Mutating a minibinder against a Xanthomonadales zinc-finger protein

The target was a transcription factor zinc-finger domain-containing protein from Xanthomonadales, or possibly one domain of it: MASLCPYCKDRELNPTRIEQSLPALGCEHCGGTLLSLVSYRHWRERQPAQDDATADAPIEVKDTPLALQCPKCDRFMSKFRLTADTRNHVDLCVHCDEVWLDNGEWHLIDRLALAGSLTRVFTQPWQLHVRHVEAERRAEERWADRLGDDYDRARELQTWLRDNPNARDVLTYLQQVLDDLPR

The starting design was a helical minibinder of 65 residues: VASERLAEDFLQVLRNQAYLGDFDEAEIRRYVKSFERYGIEFSADFERRVDRIIRRALRRRRRRR

Co-folded model of the target and the binder:
């Protein structure tokens, strides 16, 4: 049975090889790739030890928030964030263990040093870590927005208080002063 | 009907995406809207279930503040 590209919907996926060695199915129209985790694990066992991630400039890969069906079973695939350093997601069919990669996403995975550990991305601890880092970043952005020009001064004060053995007494004193101010 | 099973499958996937807290509200709603590309009309019940999932995800983020 022919598998259809989940993005283009009317294009057949054809046999291809990622980096000339990893068997996959590809869409010649959009450049997306369907990769079986079975094939990936077999390929990974034959790979030499990986180099560390490069610190090169980020690749501009568009994030596409579309709901995509698995080409094998027609169920919707789940999106998994690659890292906290990029907003890109990859799609996994949890029923078929097929991974959909948009054009350019394997190259991104390789530059992030994830090519040898791709399956870790699909674990709950990985996704909770990414979510935690993102939540901390967004909370800090909200403080920056609320405080405006005062944000930098508040950050300096926070740094000073963090190492100050009297920090709680200082905060108590400042709260009393604030409570006494006219509204 | 196949459209009913597809809608239920989408709601399950949406629940996982919303709970991960990974998308902002605009991204979640764009993701939901992409379901229209499959030609399925949004019933009132489907709309209520989608809104419930989104509200729960947004409440969870606010509690983490």
């Amino acid at each position: 049975m022919a598998s259809l590209c989940p993005y283009c919907k009317d294009r057949e996926l054809n046999p291809t090889r990622i980096e000339q060695s990893l068997p996959a199915l590809g869409c010649e129209h959009c450049g997306g790739t369907l990769l079986s985790l079975v094939s990936y694990r077999h390929w990974r066992e034959r790979q030499p030890a990986q180099d560390d991630a490069t610190a090169d400039a980020p690749i501009e890969v568009k994030d596409t928030p579309l709901a995509l069906q698995c080409p094998k079973c027609d169920r919707f695939m789940s999106k998994f964030r690659l890292t906290a350093d990029t907003r890109n997601h990859v799609d996994l069919c949890v029923h078929c263990d097929e991974v959909w990669l948009d054009n350019g996403e394997w190259h991104l995975i390789d530059r992030l040093a994830l090519a040898g550990s791709l399956t870790r991305v699909f674990t709950q601890p990985w996704q909770l870590h990414v979510r935690h880092v993102e939540a901390e970043r967004r909370a800090e952005e909200r403080w920056a927005d609320r405080l405006g020009d005062d944000y930098d001064r508040a950050r300096e004060l926070q740094t000073w208080l963090r190492d100050n053995p009297n920090a709680r007494d200082v905060l108590t004193y400042l709260q009393q002063v604030l409570d006494d101010l006219p509204r | 009907v196949a459209s009913e099973r597809l809608a239920e499958d989408f709601l399950q996937v949406l629940r996982n995406q919303a709970y991960l807290g990974d998308f902002d509200e605009a991204e979640i709603r764009r993701y939901v809207k992409s379901f229209e590309r499959y030609g399925i009309e949004f019933s009132a019940d489907f709309e209520r279930r989608v809104d419930r999932i989104i509200r729960r995800a947004l409440r969870r983020r606010r509690r983490r503040r």

All structures and binding effects described here were predicted by computation, and none was measured experimentally.

At the site, target Phe76 was surrounded by Leu6, Phe10 and Val13 from the binder's first helix and Phe35 and Tyr38 from its second. The second helix also ran along target Pro65, Leu66 and Ala67. The loop between these helices faced target Lys79, Arg81, Arg87 and His89. Each mutant was made from, and compared with, the best design so far, called the reference.

The first mutant changed binder tyrosine 38 to methionine and arginine 65 to histidine, and computed binding went down sharply. Tyr38 had rested against target Lys9, Gln69 and Phe76 and hydrogen-bonded to the Ala67 backbone, while the terminal Arg65 had lain near the like charge of target Arg142. The mutant could not be placed reliably on the target. Losing tyrosine's ring and hydroxyl was a plausible cause, although the mutations were not separated.

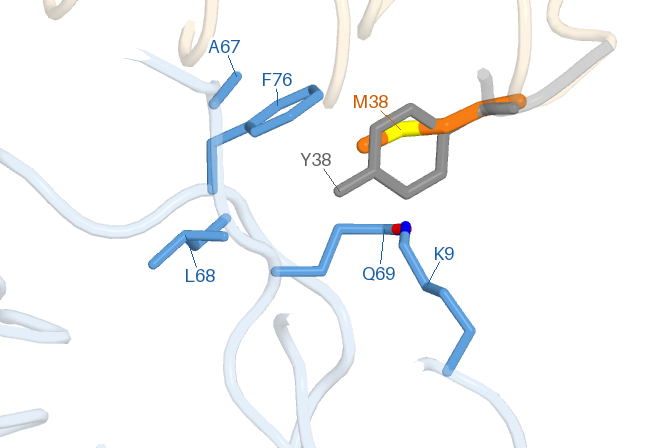
Binder tyrosine 38 to methionine, with the old side chain gray, the new one orange, and target residues including Lys9, Gln69 and Phe76 blue. These views use one predicted model apiece and draw its polar contacts as dashes; the discussion ignores those that don't recur across predictions.

Changing tyrosine 31 to valine and tyrosine 38 to asparagine, both in the binder's second helix, sent computed binding far down. Tyr31 had covered target Leu66, Ala67 and Lys79. No dependable complex emerged, but the smaller side chains probably could not span the surfaces the rings had reached.

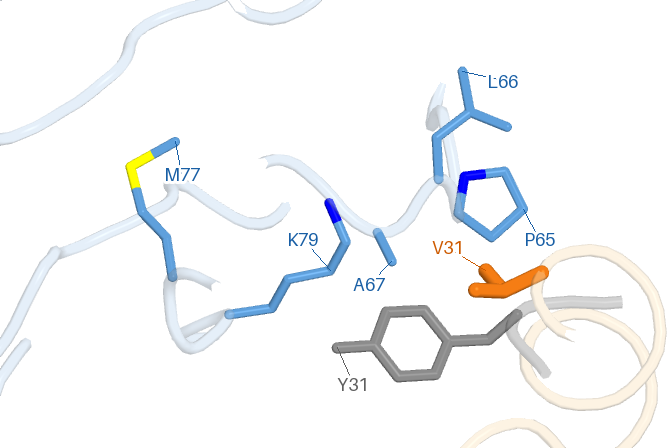
Binder tyrosine 31 to valine, beside target Leu66, Ala67 and Lys79.

With binder arginine 37 changed to histidine, computed binding went down. This second-helix arginine had hydrogen-bonded to the backbone of target Tyr7, and had met target Lys9 through packing and its own backbone. Histidine's contacts were uncertain, though its shorter reach may have cost the bond to Tyr7.

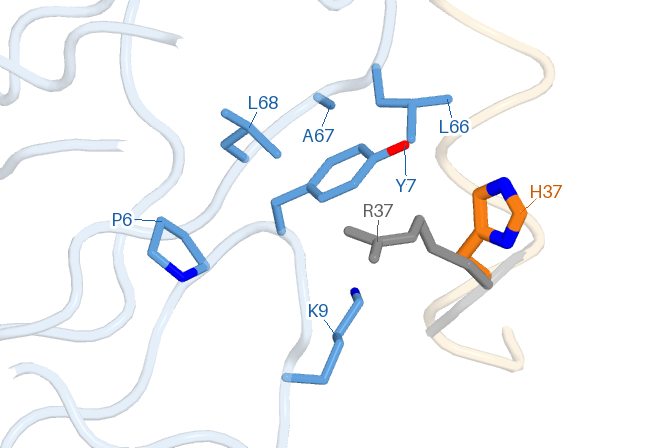
Binder arginine 37 to histidine, near target Pro6, Tyr7 and Lys9.

Binder leucine 20 to threonine was combined with tyrosine 38 to arginine, and computed binding fell steeply. Leu20, at the end of the first helix, had only grazed target Gln127 and Arg131. The mutant's position was unresolved, but an arginine at 38 would exchange a well-packed ring for a positive charge near target Lys9, presumably a poor match.

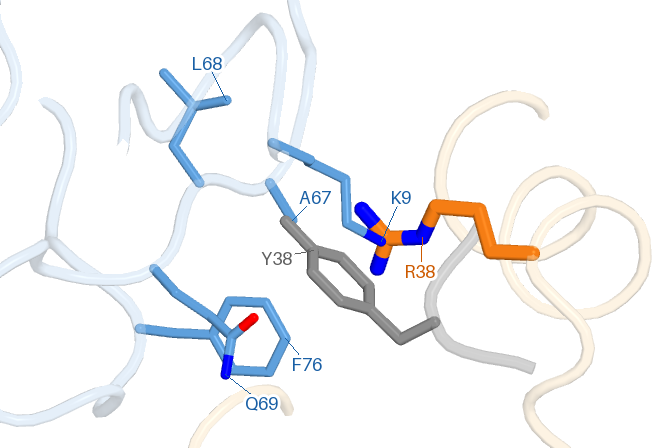
Binder tyrosine 38 to arginine, with target Lys9, Gln69 and Phe76.

Mutating binder aspartate 24 to asparagine and arginine 37 to phenylalanine lowered computed binding. Loop position 24 made no persistent contact in either form. Phe37 still lay against target Lys9, and binder Tyr38 gained a hydrogen bond to that lysine, but the bonds from position 37 to target Tyr7 and Lys9 disappeared. Together with the histidine mutant, this suggested that a ring could not replace arginine's long, polar side chain.

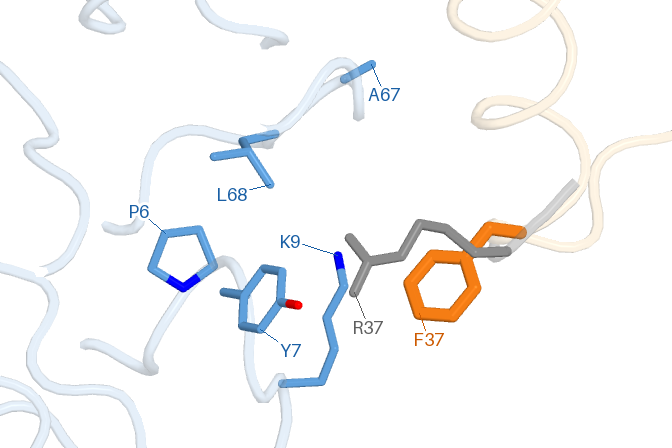
Binder arginine 37 to phenylalanine, beside target Tyr7, Lys9 and Ala67.

When binder tyrosine 38 was changed to tryptophan and arginine 65 to isoleucine, computed binding went down a long way. There was no trustworthy structure from which to read new contacts. Tryptophan is bulkier than tyrosine and lacks its hydroxyl, so it may have fitted poorly between target Ala67 and Phe76. An effect of Ile65 could not be excluded.

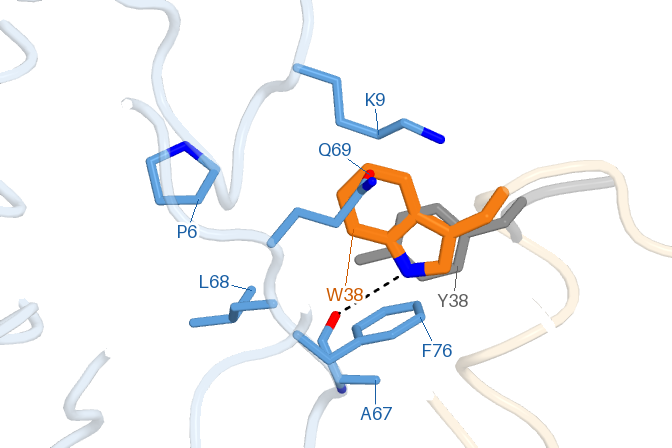
Binder tyrosine 38 to tryptophan, among target Lys9, Ala67, Gln69 and Phe76.

In the binder's loop, phenylalanine 23 to leucine raised computed binding, and this mutant became the reference. Phe23 had leaned on target His89, whereas Leu23 merely brushed target Arg87. Binder Tyr19 now packed against target Lys79 and His89, giving up its backbone hydrogen bond to Arg131, and binder Gln17 lost its packing on Lys79. The benefit therefore seemed indirect, with the smaller residue perhaps letting its neighbors settle differently.

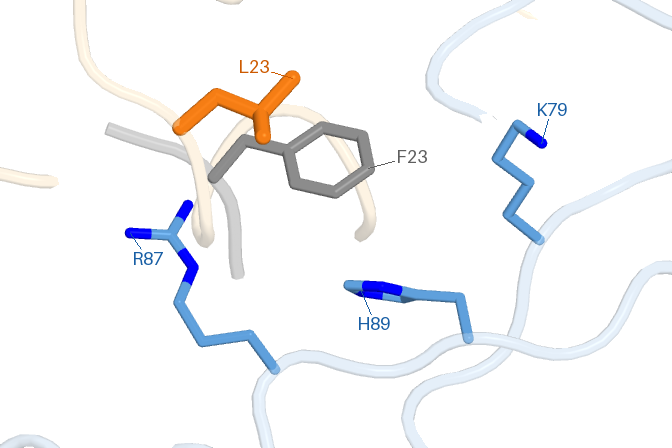
Binder phenylalanine 23 to leucine, with target Lys79, Arg87 and His89.

Next to it, binder aspartate 22 to tyrosine brought computed binding down. Asp22 had formed salt bridges with target Arg81 and Arg131 and hydrogen bonds with Arg87 and His89. Tyr22 instead lay against target Phe80 and Gln127, and binder Tyr19 lost its new packing. Binder Gln17, Leu23 and Arg30 gained contacts, apparently too little to offset accommodating a large ring.

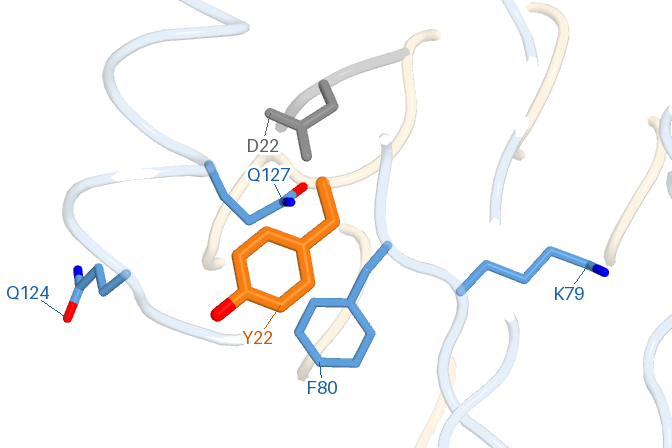
Binder aspartate 22 to tyrosine, near target Phe80 and Gln127.

In the binder's second helix, glutamate 27 to glutamine with tyrosine 31 to alanine drove computed binding far down. Glu27 had formed a salt bridge with target Arg87, and Tyr31 had lain across target Leu66, Ala67 and Lys79. The new arrangement was uncertain, but removing both a charge and a ring probably sacrificed these contacts.

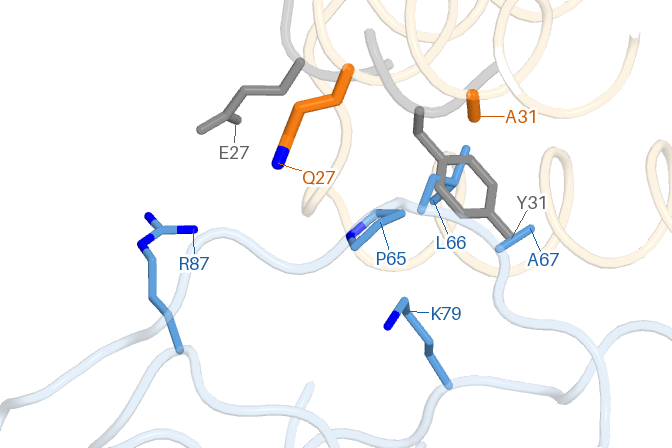
Binder tyrosine 31 to alanine and glutamate 27 to glutamine, with target Leu66, Ala67, Lys79 and Arg87.

Another mutant carried glycine 21 to asparagine and aspartate 22 to alanine in the binder's loop. Computed binding went up, and both mutations joined Leu23 in the reference. Where Gly21 had made no lasting contact, Asn21 hydrogen-bonded to the backbone of target Lys79 and touched Phe80. Ala22 lost the salt bridges but nestled among target Arg81, Gln127, Val130 and Arg131, its backbone bonding to Gln127. Binder Gln17 and Leu23 gained packing, while Asp9 and Tyr19 lost some. Close fit appeared to outweigh charge pairing, though neither mutation could be credited alone.

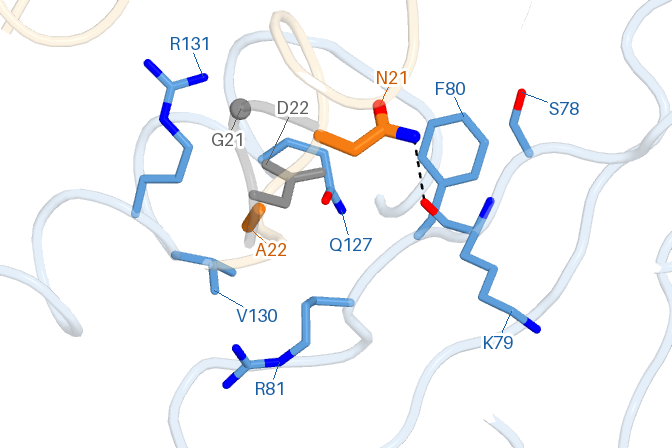
Binder aspartate 22 to alanine and glycine 21 to asparagine, among target Lys79, Phe80, Arg81 and Gln127.

On its own, binder tyrosine 38 to asparagine lowered computed binding. Asn38 still touched target Phe76 and gained a hydrogen bond to Lys9, but lost tyrosine's bond to the Ala67 backbone and its packing against Gln69. Binder Phe10 also lost its packing against Ala67. Asparagine was probably too short to bridge this surface.

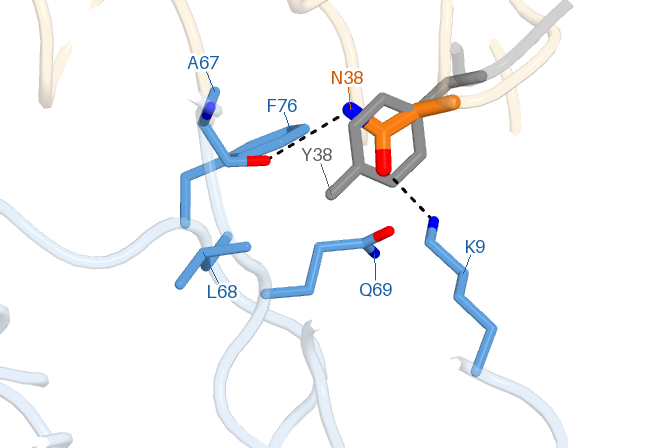
Binder tyrosine 38 to asparagine, with target Lys9, Ala67, Gln69 and Phe76.

Near opposite ends of the binder, arginine 5 to glutamate and arginine 65 to glutamine took computed binding down. Neither arginine had a steady target partner in the reference. Glu5 likewise had none, and Gln65 only skimmed target Leu128. Binder Asp9 regained contact with target Arg75, while binder Leu23 lost target Lys79. These small shifts did not clearly explain the result.

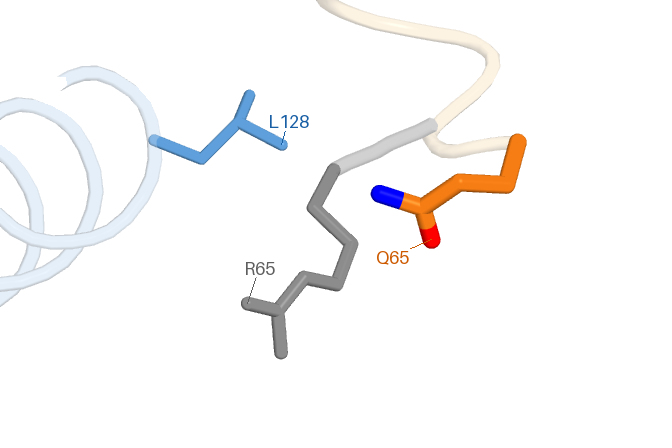
Binder arginine 65 to glutamine, near target Leu128.

After binder glutamate 27 was changed to tryptophan, computed binding dropped sharply. Glu27 had paired with target Arg87 and had both touched and hydrogen-bonded to His89. No reliable placement was found, but a bulky, neutral ring would forfeit the salt bridge and might crowd the site.

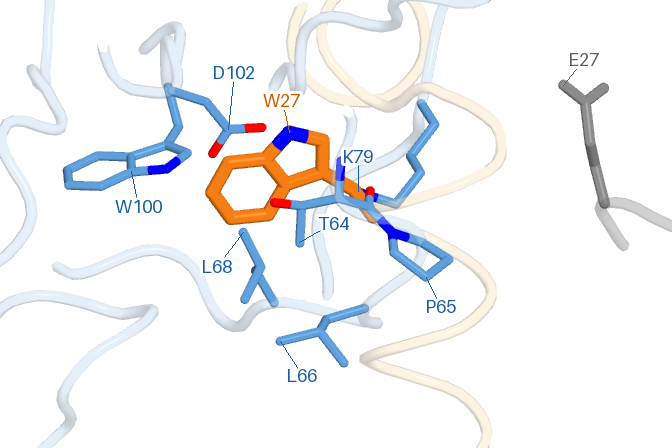
Binder glutamate 27 to tryptophan, near target Pro65, Leu66, Lys79 and Trp100.

Aspartate 9 to tyrosine and leucine 20 to serine, both in the binder's first helix, reduced computed binding. Tyr9 rested on target Phe76, which Asp9 had only grazed, and Ser20, like leucine, made just glancing contacts. Binder Ala22 and Phe35 gained contacts, but Leu6 lost target Phe76, Phe10 lost target Ala67, and Asn21 lost its bond to target Lys79. Those losses may have outweighed the gains.

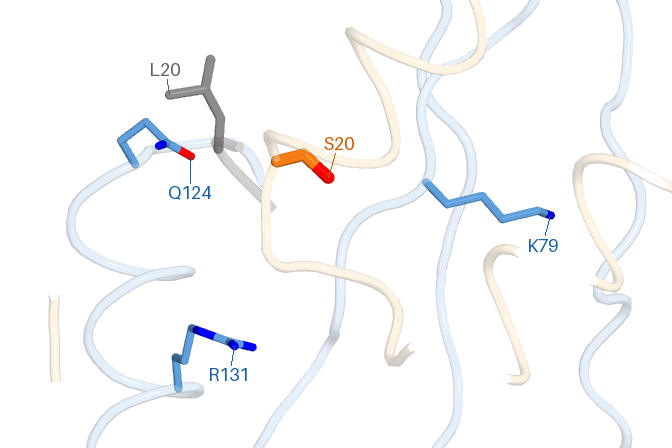
Binder leucine 20 to serine, with target Lys79, Gln124 and Arg131.

With binder leucine 20 changed to threonine and tyrosine 31 to tryptophan, computed binding went up, and both mutations were kept. Thr20 sat against target Gln124, which leucine had only brushed. Trp31 lost tyrosine's hydrogen bond to the target Met77 backbone, but retained Ala67 and Lys79 and reached Pro65. Binder Arg37 and Tyr38 gained bonds to the backbones of target Ala67 and Gln69, respectively, while binder Gln17 and Asn21 lost some packing. The broader ring may have covered this surface better, although the two mutations' contributions were not separated.

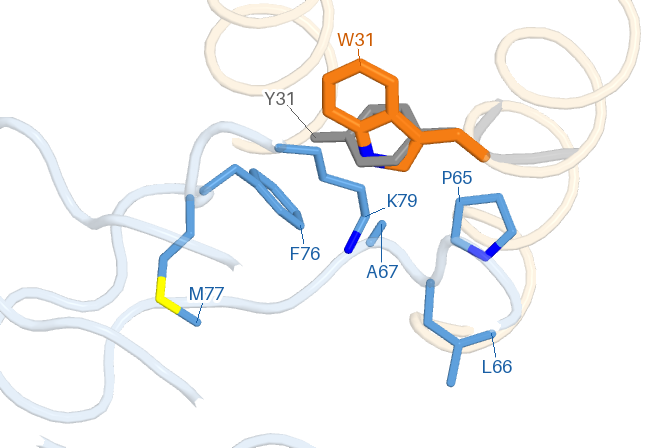
Binder tyrosine 31 to tryptophan, beside target Pro65, Ala67, Met77 and Lys79.

This mutant, carrying Thr20, Asn21, Ala22, Leu23 and Trp31, was the best overall, with computed binding far above the start and a confidently predicted interface: VASERLAEDFLQVLRNQAYTNALDEAEIRRWVKSFERYGIEFSADFERRVDRIIRRALRRRRRRR

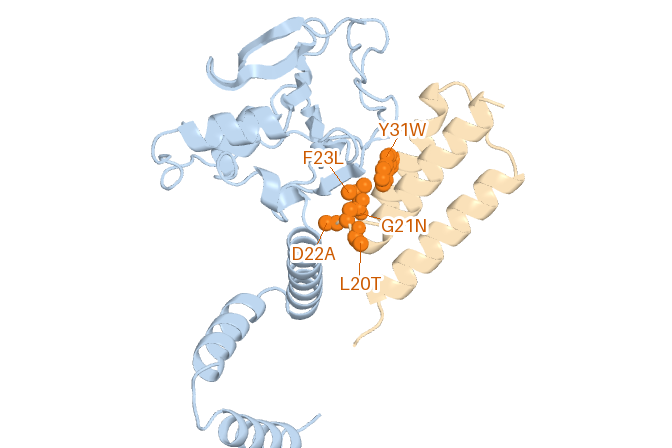
The final complex, with the target pale blue, the binder pale orange, and side chains differing from the start as orange spheres.

The predictions favored a binder that surrounded target Phe76 with hydrophobic Leu6, Phe10, Val13 and Phe35, although these were never varied. On the binder's second helix, they favored tyrosine at 38 and arginine at 37 for hydrogen bonds to the target backbone, a large aromatic ring at 31, and glutamate at 27 opposite target Arg87. Around the loop, they preferred threonine at 20 (gained alongside Trp31), hydrogen-bonding asparagine at 21 paired with small alanine at 22, and leucine over phenylalanine at 23. They argued against replacing Tyr38, shrinking position 31, or putting rings at binder positions 22, 27 and 37.